The target is glutaredoxin from Candidatus Nanohaloarchaea.

Target sequence: MTEAEILTTPTCPHCTKLKEWMDQNGYDYTEVDPEEDTERAVELMRKSGERGVPQTFVGDEFVLGFRPDMVQELMEQSATADVKHR

Starting antibody Fv, numbered sequentially along each chain: VH: QVQLVESGGGLVQPGRSLRLSCAASGFTISEFGMHWVRQVPGKGLEWVSGILKSDRQTVYADFVKGRFTIARDNAKNSLFLQMNSLRAEDTALYYCAKLGLFDPSDDRDRPVWGQGTTVTVSS VL: AIQMTQSPSSLSASVGDRVTITCRTSQTVLRLLNWYQQKPGKAPKLLIYDASNLESGVPSRFSGSGYGTDFTLTISSLQPEDFATYFCQQEYDEYRAFGQGTKVEIK

Every structure and binding effect here is computed rather than measured.

## Round 1: heavy-chain F32Y and K53R

Heavy-chain Phe32, in CDR-H1, makes no stable target contact. Lys53, in CDR-H2, hydrogen-bonds to the backbone of target Arg46 and Lys47 and rests against Ser48. On this prediction, the pair would make binding no different, so the starting design remains the baseline.

Tyr32 also stays off the target, while Arg53 keeps the lysine's contacts and adds target Phe62. Either long, basic side chain seems able to reach those backbone carbonyls.

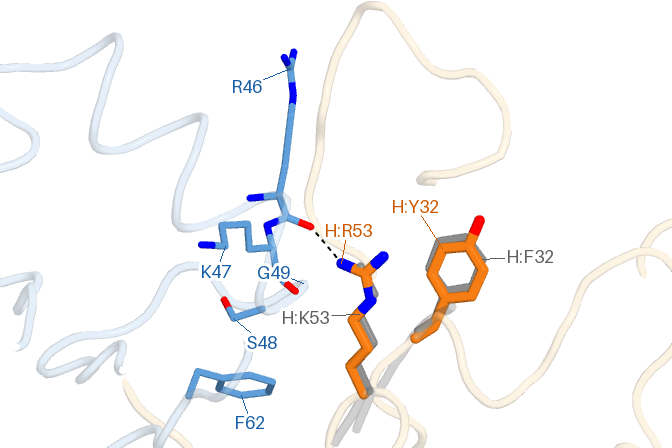
Heavy-chain K53R and F32Y with target Arg46, Lys47, Ser48 and Phe62, showing old side chains in gray, new ones in orange and target residues in blue. These views use one predicted model apiece and draw its polar contacts as dashes; the text counts only contacts that most of the models share.

## Round 2: heavy-chain R56K, light-chain E94M

Heavy-chain Arg56 forms a salt bridge with target Glu61 and touches Leu74; light-chain Glu94, in CDR-L3, lies against target Leu64. The variant is predicted to bind less avidly than the baseline and is dropped.

Lys56 loses the bridge and only grazes target Met70 and Glu73. Met94 touches target Leu64 and Arg67, while heavy-chain Gln57 loses its packing against Leu64. The shorter lysine may not reach Glu61, though either mutation could be responsible.

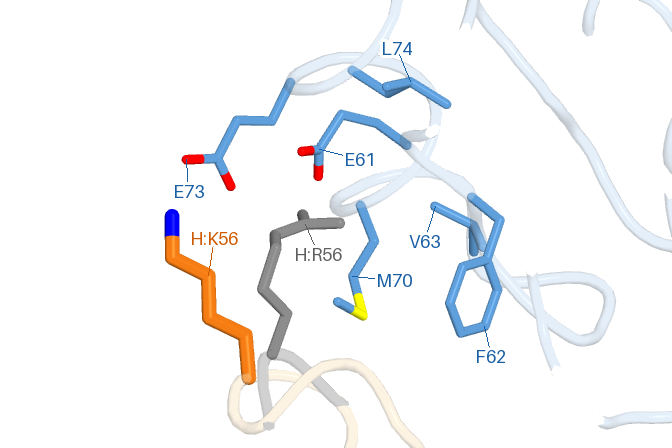
Heavy-chain R56K with target Glu61, Met70, Glu73 and Leu74.

## Round 3: heavy-chain F102L, light-chain D50Q and Y92E

Heavy-chain Phe102, in CDR-H3, covers target Val42, Met45, Arg46 and Arg51. Light-chain Asp50 pairs with that same Arg51, and Tyr92 meets target Val53 through both packing and a backbone hydrogen bond. My guess from the model is that these mutations leave binding unchanged, and the baseline stays.

Leu102 trades target Val42 for Gly49, and Glu92 keeps only the backbone bond. Target Arg51 loses its bridges to light-chain positions 50 and 91, but light-chain Arg31 gains one with target Glu35. Gains and losses may cancel.

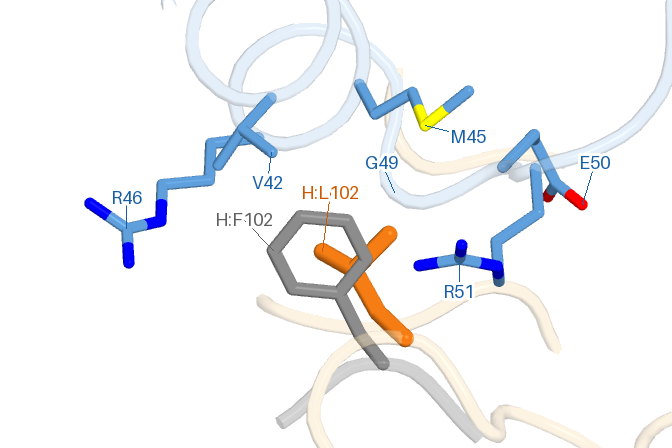
Heavy-chain F102L with target Val42, Met45, Arg46, Gly49 and Arg51.

## Round 4: heavy-chain Q57V

Heavy-chain Gln57 hydrogen-bonds to the backbone of target Leu64 and packs against Leu64 and Met70. The variant's predicted engagement with the target fades sharply, and it is discarded.

No reliable bound structure emerges. Valine is shorter and has no amide, so it probably cannot reach and satisfy the target's strand backbone.

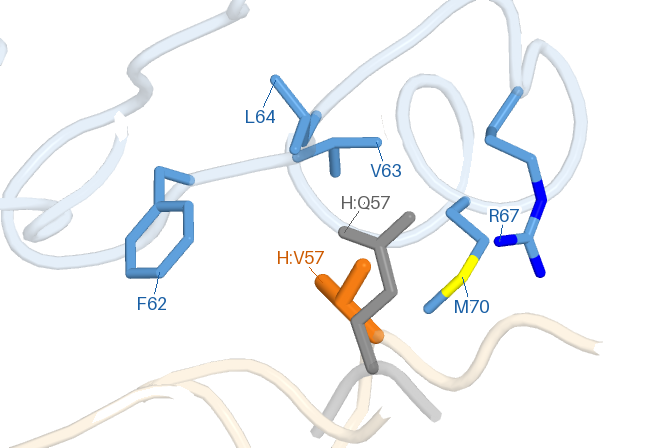
Heavy-chain Q57V with target Leu64 and Met70.

## Round 5: heavy-chain K53R, L101I and F102I

Heavy-chain Lys53 binds the backbone of target Arg46 and Lys47, Leu101 makes a backbone hydrogen bond to target Arg51, and Phe102 covers the helix around target Met45. With these mutations, modelled binding appears diminished, so none is kept.

The hydrogen bonds survive, but Ile102 shifts from target Val42 toward Gly49 and Glu50, and heavy-chain Arg56 loses target Glu61. Since K53R was tolerated earlier, I suspect the adjacent beta-branched residues constrain CDR-H3 awkwardly, although neither is tested alone.

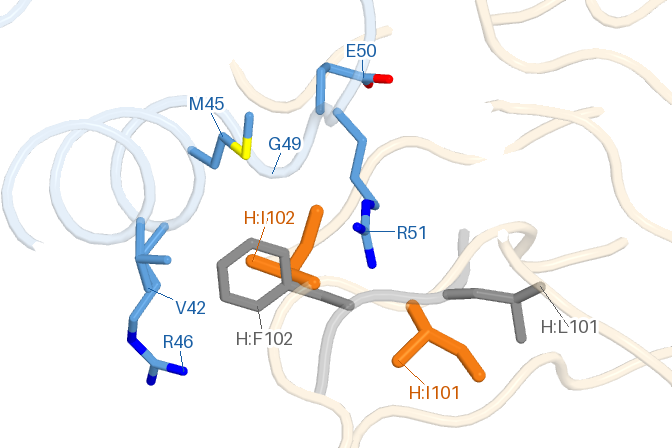
Heavy-chain L101I and F102I with target Val42, Met45, Arg46, Glu50 and Arg51.

## Round 6: heavy-chain L52H, K53F and R56G

Heavy-chain Leu52 sits against target Glu50, Phe62 and Leu64, while Lys53 and Arg56 engage the target's helix backbone and Glu61, respectively. After these mutations, the binder is expected to show a large loss in affinity, and the baseline stands.

The model cannot place the antibody with confidence. Removing both positive charges while making position 52 more polar plausibly undoes CDR-H2's grip, but the blame cannot be divided.

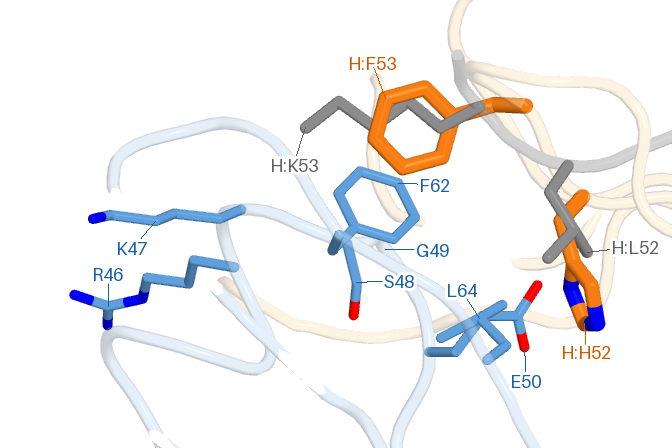
Heavy-chain L52H and K53F with target Arg46, Lys47, Glu50, Phe62 and Leu64.

## Round 7: heavy-chain R56I and Q57I

Heavy-chain Arg56 and Gln57 make polar contacts with target Glu61 and the Leu64 backbone. On this prediction, the isoleucines would make binding much weaker, and they are rejected.

There is no dependable complex to inspect. As with Q57V, branched hydrocarbon cannot supply the polar bonds this strand seems to need.

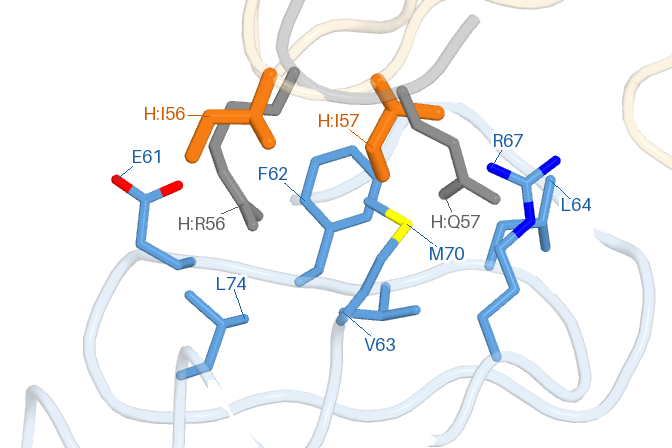
Heavy-chain R56I and Q57I with target Glu61, Leu64, Met70 and Leu74.

## Round 8: heavy-chain S54K, light-chain E94K

Heavy-chain Ser54 touches target Phe62, and light-chain Glu94 touches target Leu64. The variant is expected to bind far less avidly than the baseline and is set aside.

The bound arrangement is too uncertain to read. Lysines may be poorly accommodated beside these hydrophobic residues, but either one could be the cause.

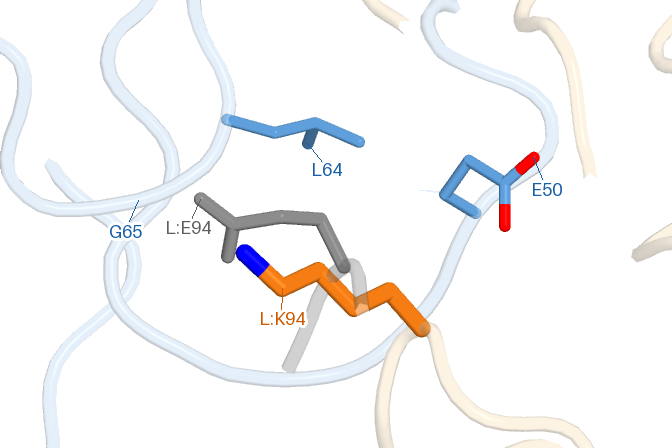
Light-chain E94K with target Glu50, Leu64 and Gly65.

## Round 9: heavy-chain F102L, light-chain L32E

Heavy-chain Phe102 spans target Val42, Met45, Arg46 and Arg51, and light-chain Leu32, in CDR-L1, also leans on Arg51. My reading of the prediction is that the pair strengthens binding, and it becomes the baseline.

Glu32 forms a salt bridge with target Arg51, Leu102 settles against target Gly49, Glu50 and Arg51, and light-chain Leu30 picks up target Glu35. Giving the arginine another acidic partner is an appealing explanation, though F102L may contribute.

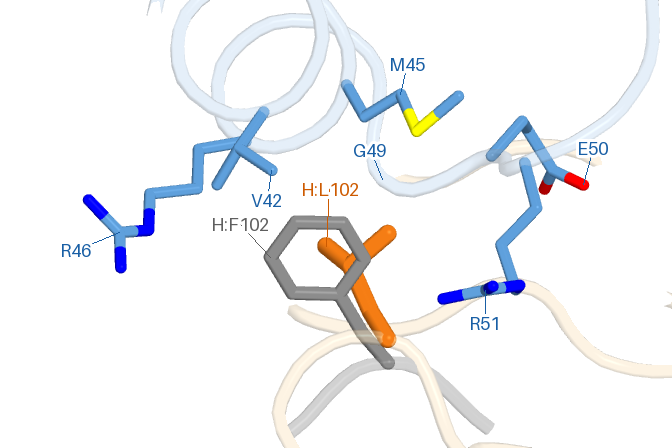
Heavy-chain F102L with target Val42, Met45, Arg46, Gly49, Glu50 and Arg51.

## Round 10: light-chain Y92G

In this baseline, light-chain Tyr92 hydrogen-bonds to target Thr9, packs against Cys12 and Val53, and pairs backbones with Val53. The variant's modelled engagement intensifies, and Gly92 is carried forward.

Only the backbone bond remains at this position, while light-chain Leu30 gains target Pro34 and Glu32 packs against target Arg51. The neighbours may settle better without the ring, but the contacts do not fully explain the gain.

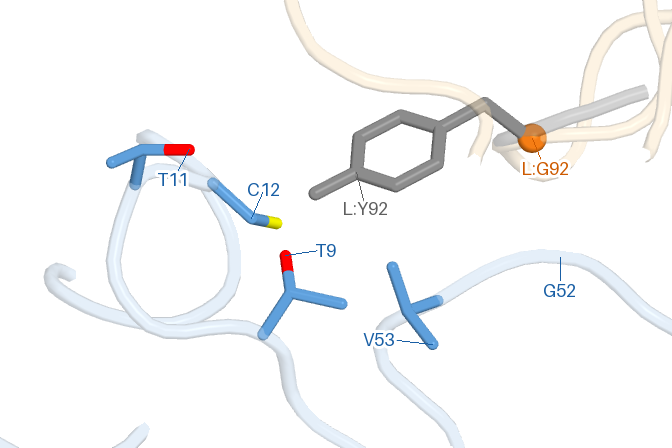
Light-chain Y92G with target Thr9, Cys12 and Val53.

## Round 11: heavy-chain G100P, light-chain G92Y

Heavy-chain Gly100, in CDR-H3, has no persistent target contact, and light-chain Gly92 holds only the backbone of target Val53. With both mutations, computed binding appears enhanced, giving a new baseline.

Tyr92 regains its contacts and also hydrogen-bonds to target Thr11. Pro100 stays off the target, but heavy-chain Leu101 now packs against target Gly49 and Glu50, and Leu102 reaches target Val42. This design differs from the round 9 baseline only by G100P, which points to the proline, perhaps because it stiffens the loop in a useful shape.

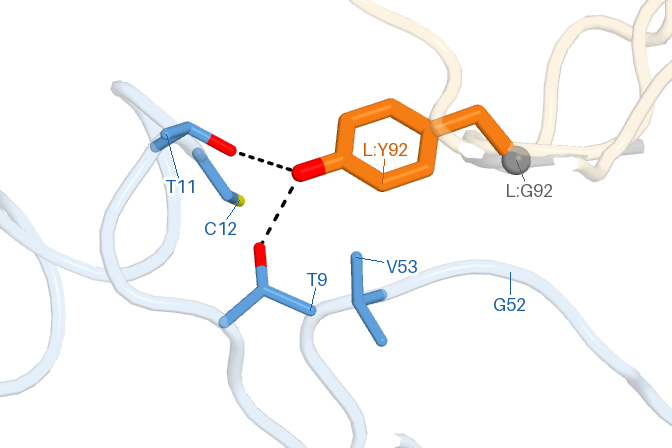
Light-chain G92Y with target Thr9, Thr11, Cys12 and Val53.

## Round 12: heavy-chain L101F, light-chain Y92Q

Heavy-chain Leu101 lies against target Gly49 and Glu50 and bonds through its backbone to Arg51. Light-chain Tyr92 contacts target Thr9, Thr11, Cys12 and Val53. After these mutations, the binder is predicted to match the baseline in affinity, so neither is adopted.

Phe101 spreads onto target Met45, Arg46 and Arg51, while heavy-chain Leu102 loses target Val42 and Gln92 retains only the backbone bond. Both backbone hydrogen bonds persist and may matter more than the side chains.

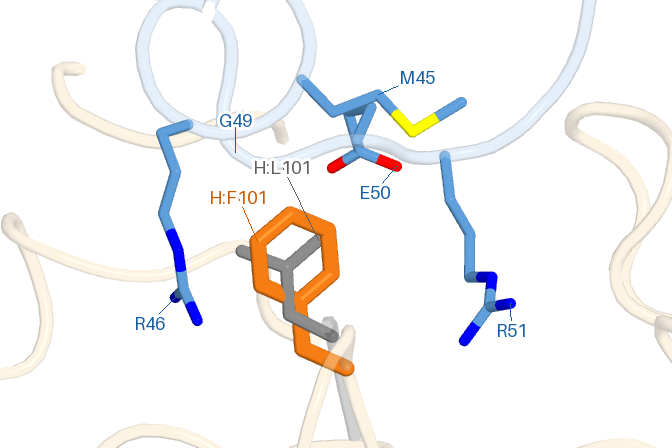
Heavy-chain L101F with target Met45, Arg46, Gly49, Glu50 and Arg51.

## Round 13: heavy-chain L52V, light-chain L30I and E91H

Heavy-chain Leu52 touches target Glu50, Phe62 and Leu64. Light-chain Leu30 touches target Thr9 and Glu35, and Glu91 forms a salt bridge with target Arg51. On this prediction, the trio would make binding stronger, and it becomes the baseline.

Val52 gives up target Leu64, and Ile30 gives up Thr9. His91 loses the bridge but packs against target Arg51 and pairs backbones with Gly52, while light-chain Arg96 gains a bond to the Arg51 backbone. With light-chain Glu32 and Asp50 already serving that arginine, backbone bonds may be worth more than another acid, though no mutation is isolated.

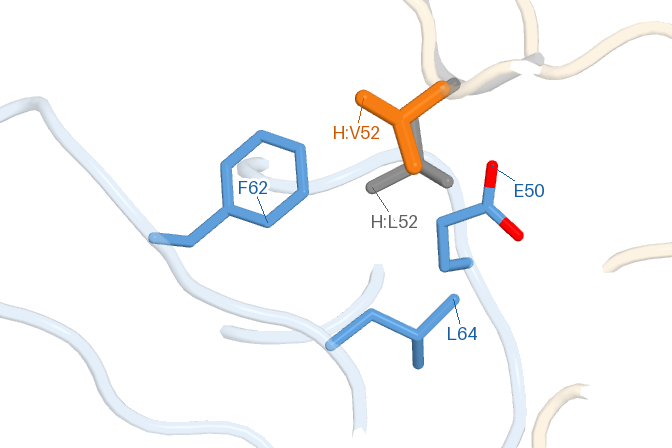
Heavy-chain L52V with target Glu50, Phe62 and Leu64.

## Round 14: heavy-chain S54G, light-chain D93K

Heavy-chain Ser54 now just brushes target Phe62, and light-chain Asp93 skims target Arg51, Gly52 and Val53. The variant is predicted to bind less avidly, and the baseline is retained.

Gly54 loses contact, while Lys93 hydrogen-bonds to the backbone of target Val53. Elsewhere, heavy-chain Gln57 and Thr58 release target Arg67, and light-chain Arg96 loses the Arg51 backbone. A looser CDR-H2 or a positive charge near target Arg51 could be responsible.

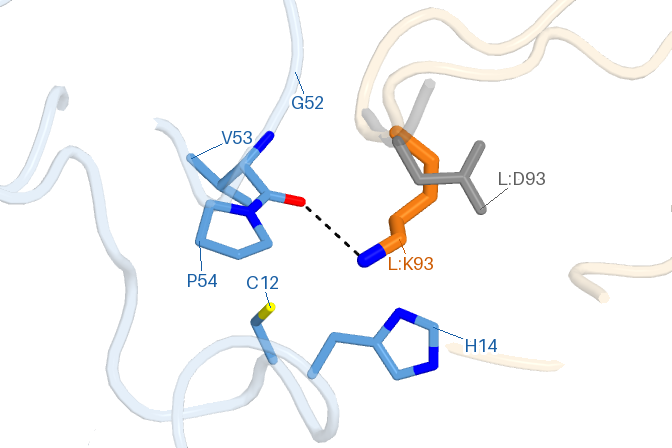
Light-chain D93K with target Cys12, Gly52 and Val53.

## Round 15: light-chain Y92F

Light-chain Tyr92 hydrogen-bonds to target Thr9, packs against Thr9, Cys12 and Val53, and pairs backbones with Val53. My guess from the model is that Y92F leaves binding unchanged, so tyrosine stays.

Phe92 loses target Thr9 but keeps the rest, suggesting that the hydroxyl adds little.

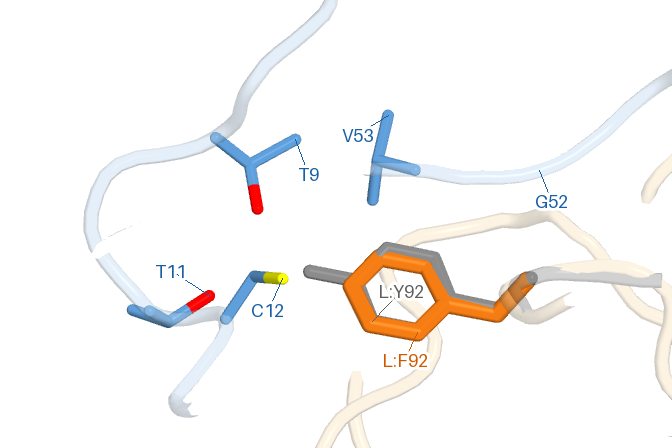
Light-chain Y92F with target Thr9, Cys12 and Val53.

## What the target wants

The best design is the round 13 baseline, carrying heavy-chain L52V, G100P and F102L and light-chain L30I, L32E and E91H. It is predicted to bind far better than the start, with a confidently modelled interface.

Final sequence: VH: QVQLVESGGGLVQPGRSLRLSCAASGFTISEFGMHWVRQVPGKGLEWVSGIVKSDRQTVYADFVKGRFTIARDNAKNSLFLQMNSLRAEDTALYYCAKLPLLDPSDDRDRPVWGQGTTVTVSS VL: AIQMTQSPSSLSASVGDRVTITCRTSQTVIRELNWYQQKPGKAPKLLIYDASNLESGVPSRFSGSGYGTDFTLTISSLQPEDFATYFCQQHYDEYRAFGQGTKVEIK

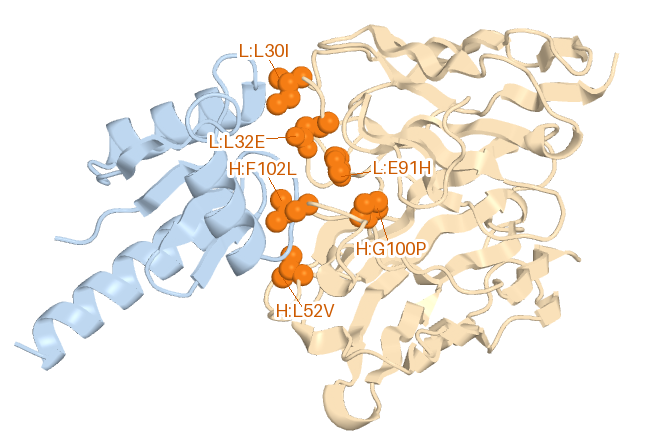
The final complex, with the target in pale blue, the binder in pale orange and side chains that differ from the start as orange spheres.

The predictions favor surrounding target Arg51 with acids at light-chain 32 and 50 and packing from light-chain His91, while light-chain Arg96 pairs with target Glu50. They also favor backbone bonds to target Arg51, Gly52 and Val53 from heavy-chain 101 and light-chain 91 and 92. The side chain at light-chain 92 appears quite free to vary.

In the heavy chain, they favor proline at 100, followed by leucines against the target's helix and adjoining loop. CDR-H2 does best with a small hydrophobe at 52, a long basic residue at 53, arginine at 56 for target Glu61, and glutamine at 57 for the target Leu64 backbone.

The clearest thing to avoid is a branched hydrophobe at heavy-chain 57. With less certainty, because the mutations came in groups, the predictions also discourage replacing heavy-chain Ser54 or Arg56, putting isoleucines at heavy-chain 101 and 102, or placing lysine at light-chain 93 or 94.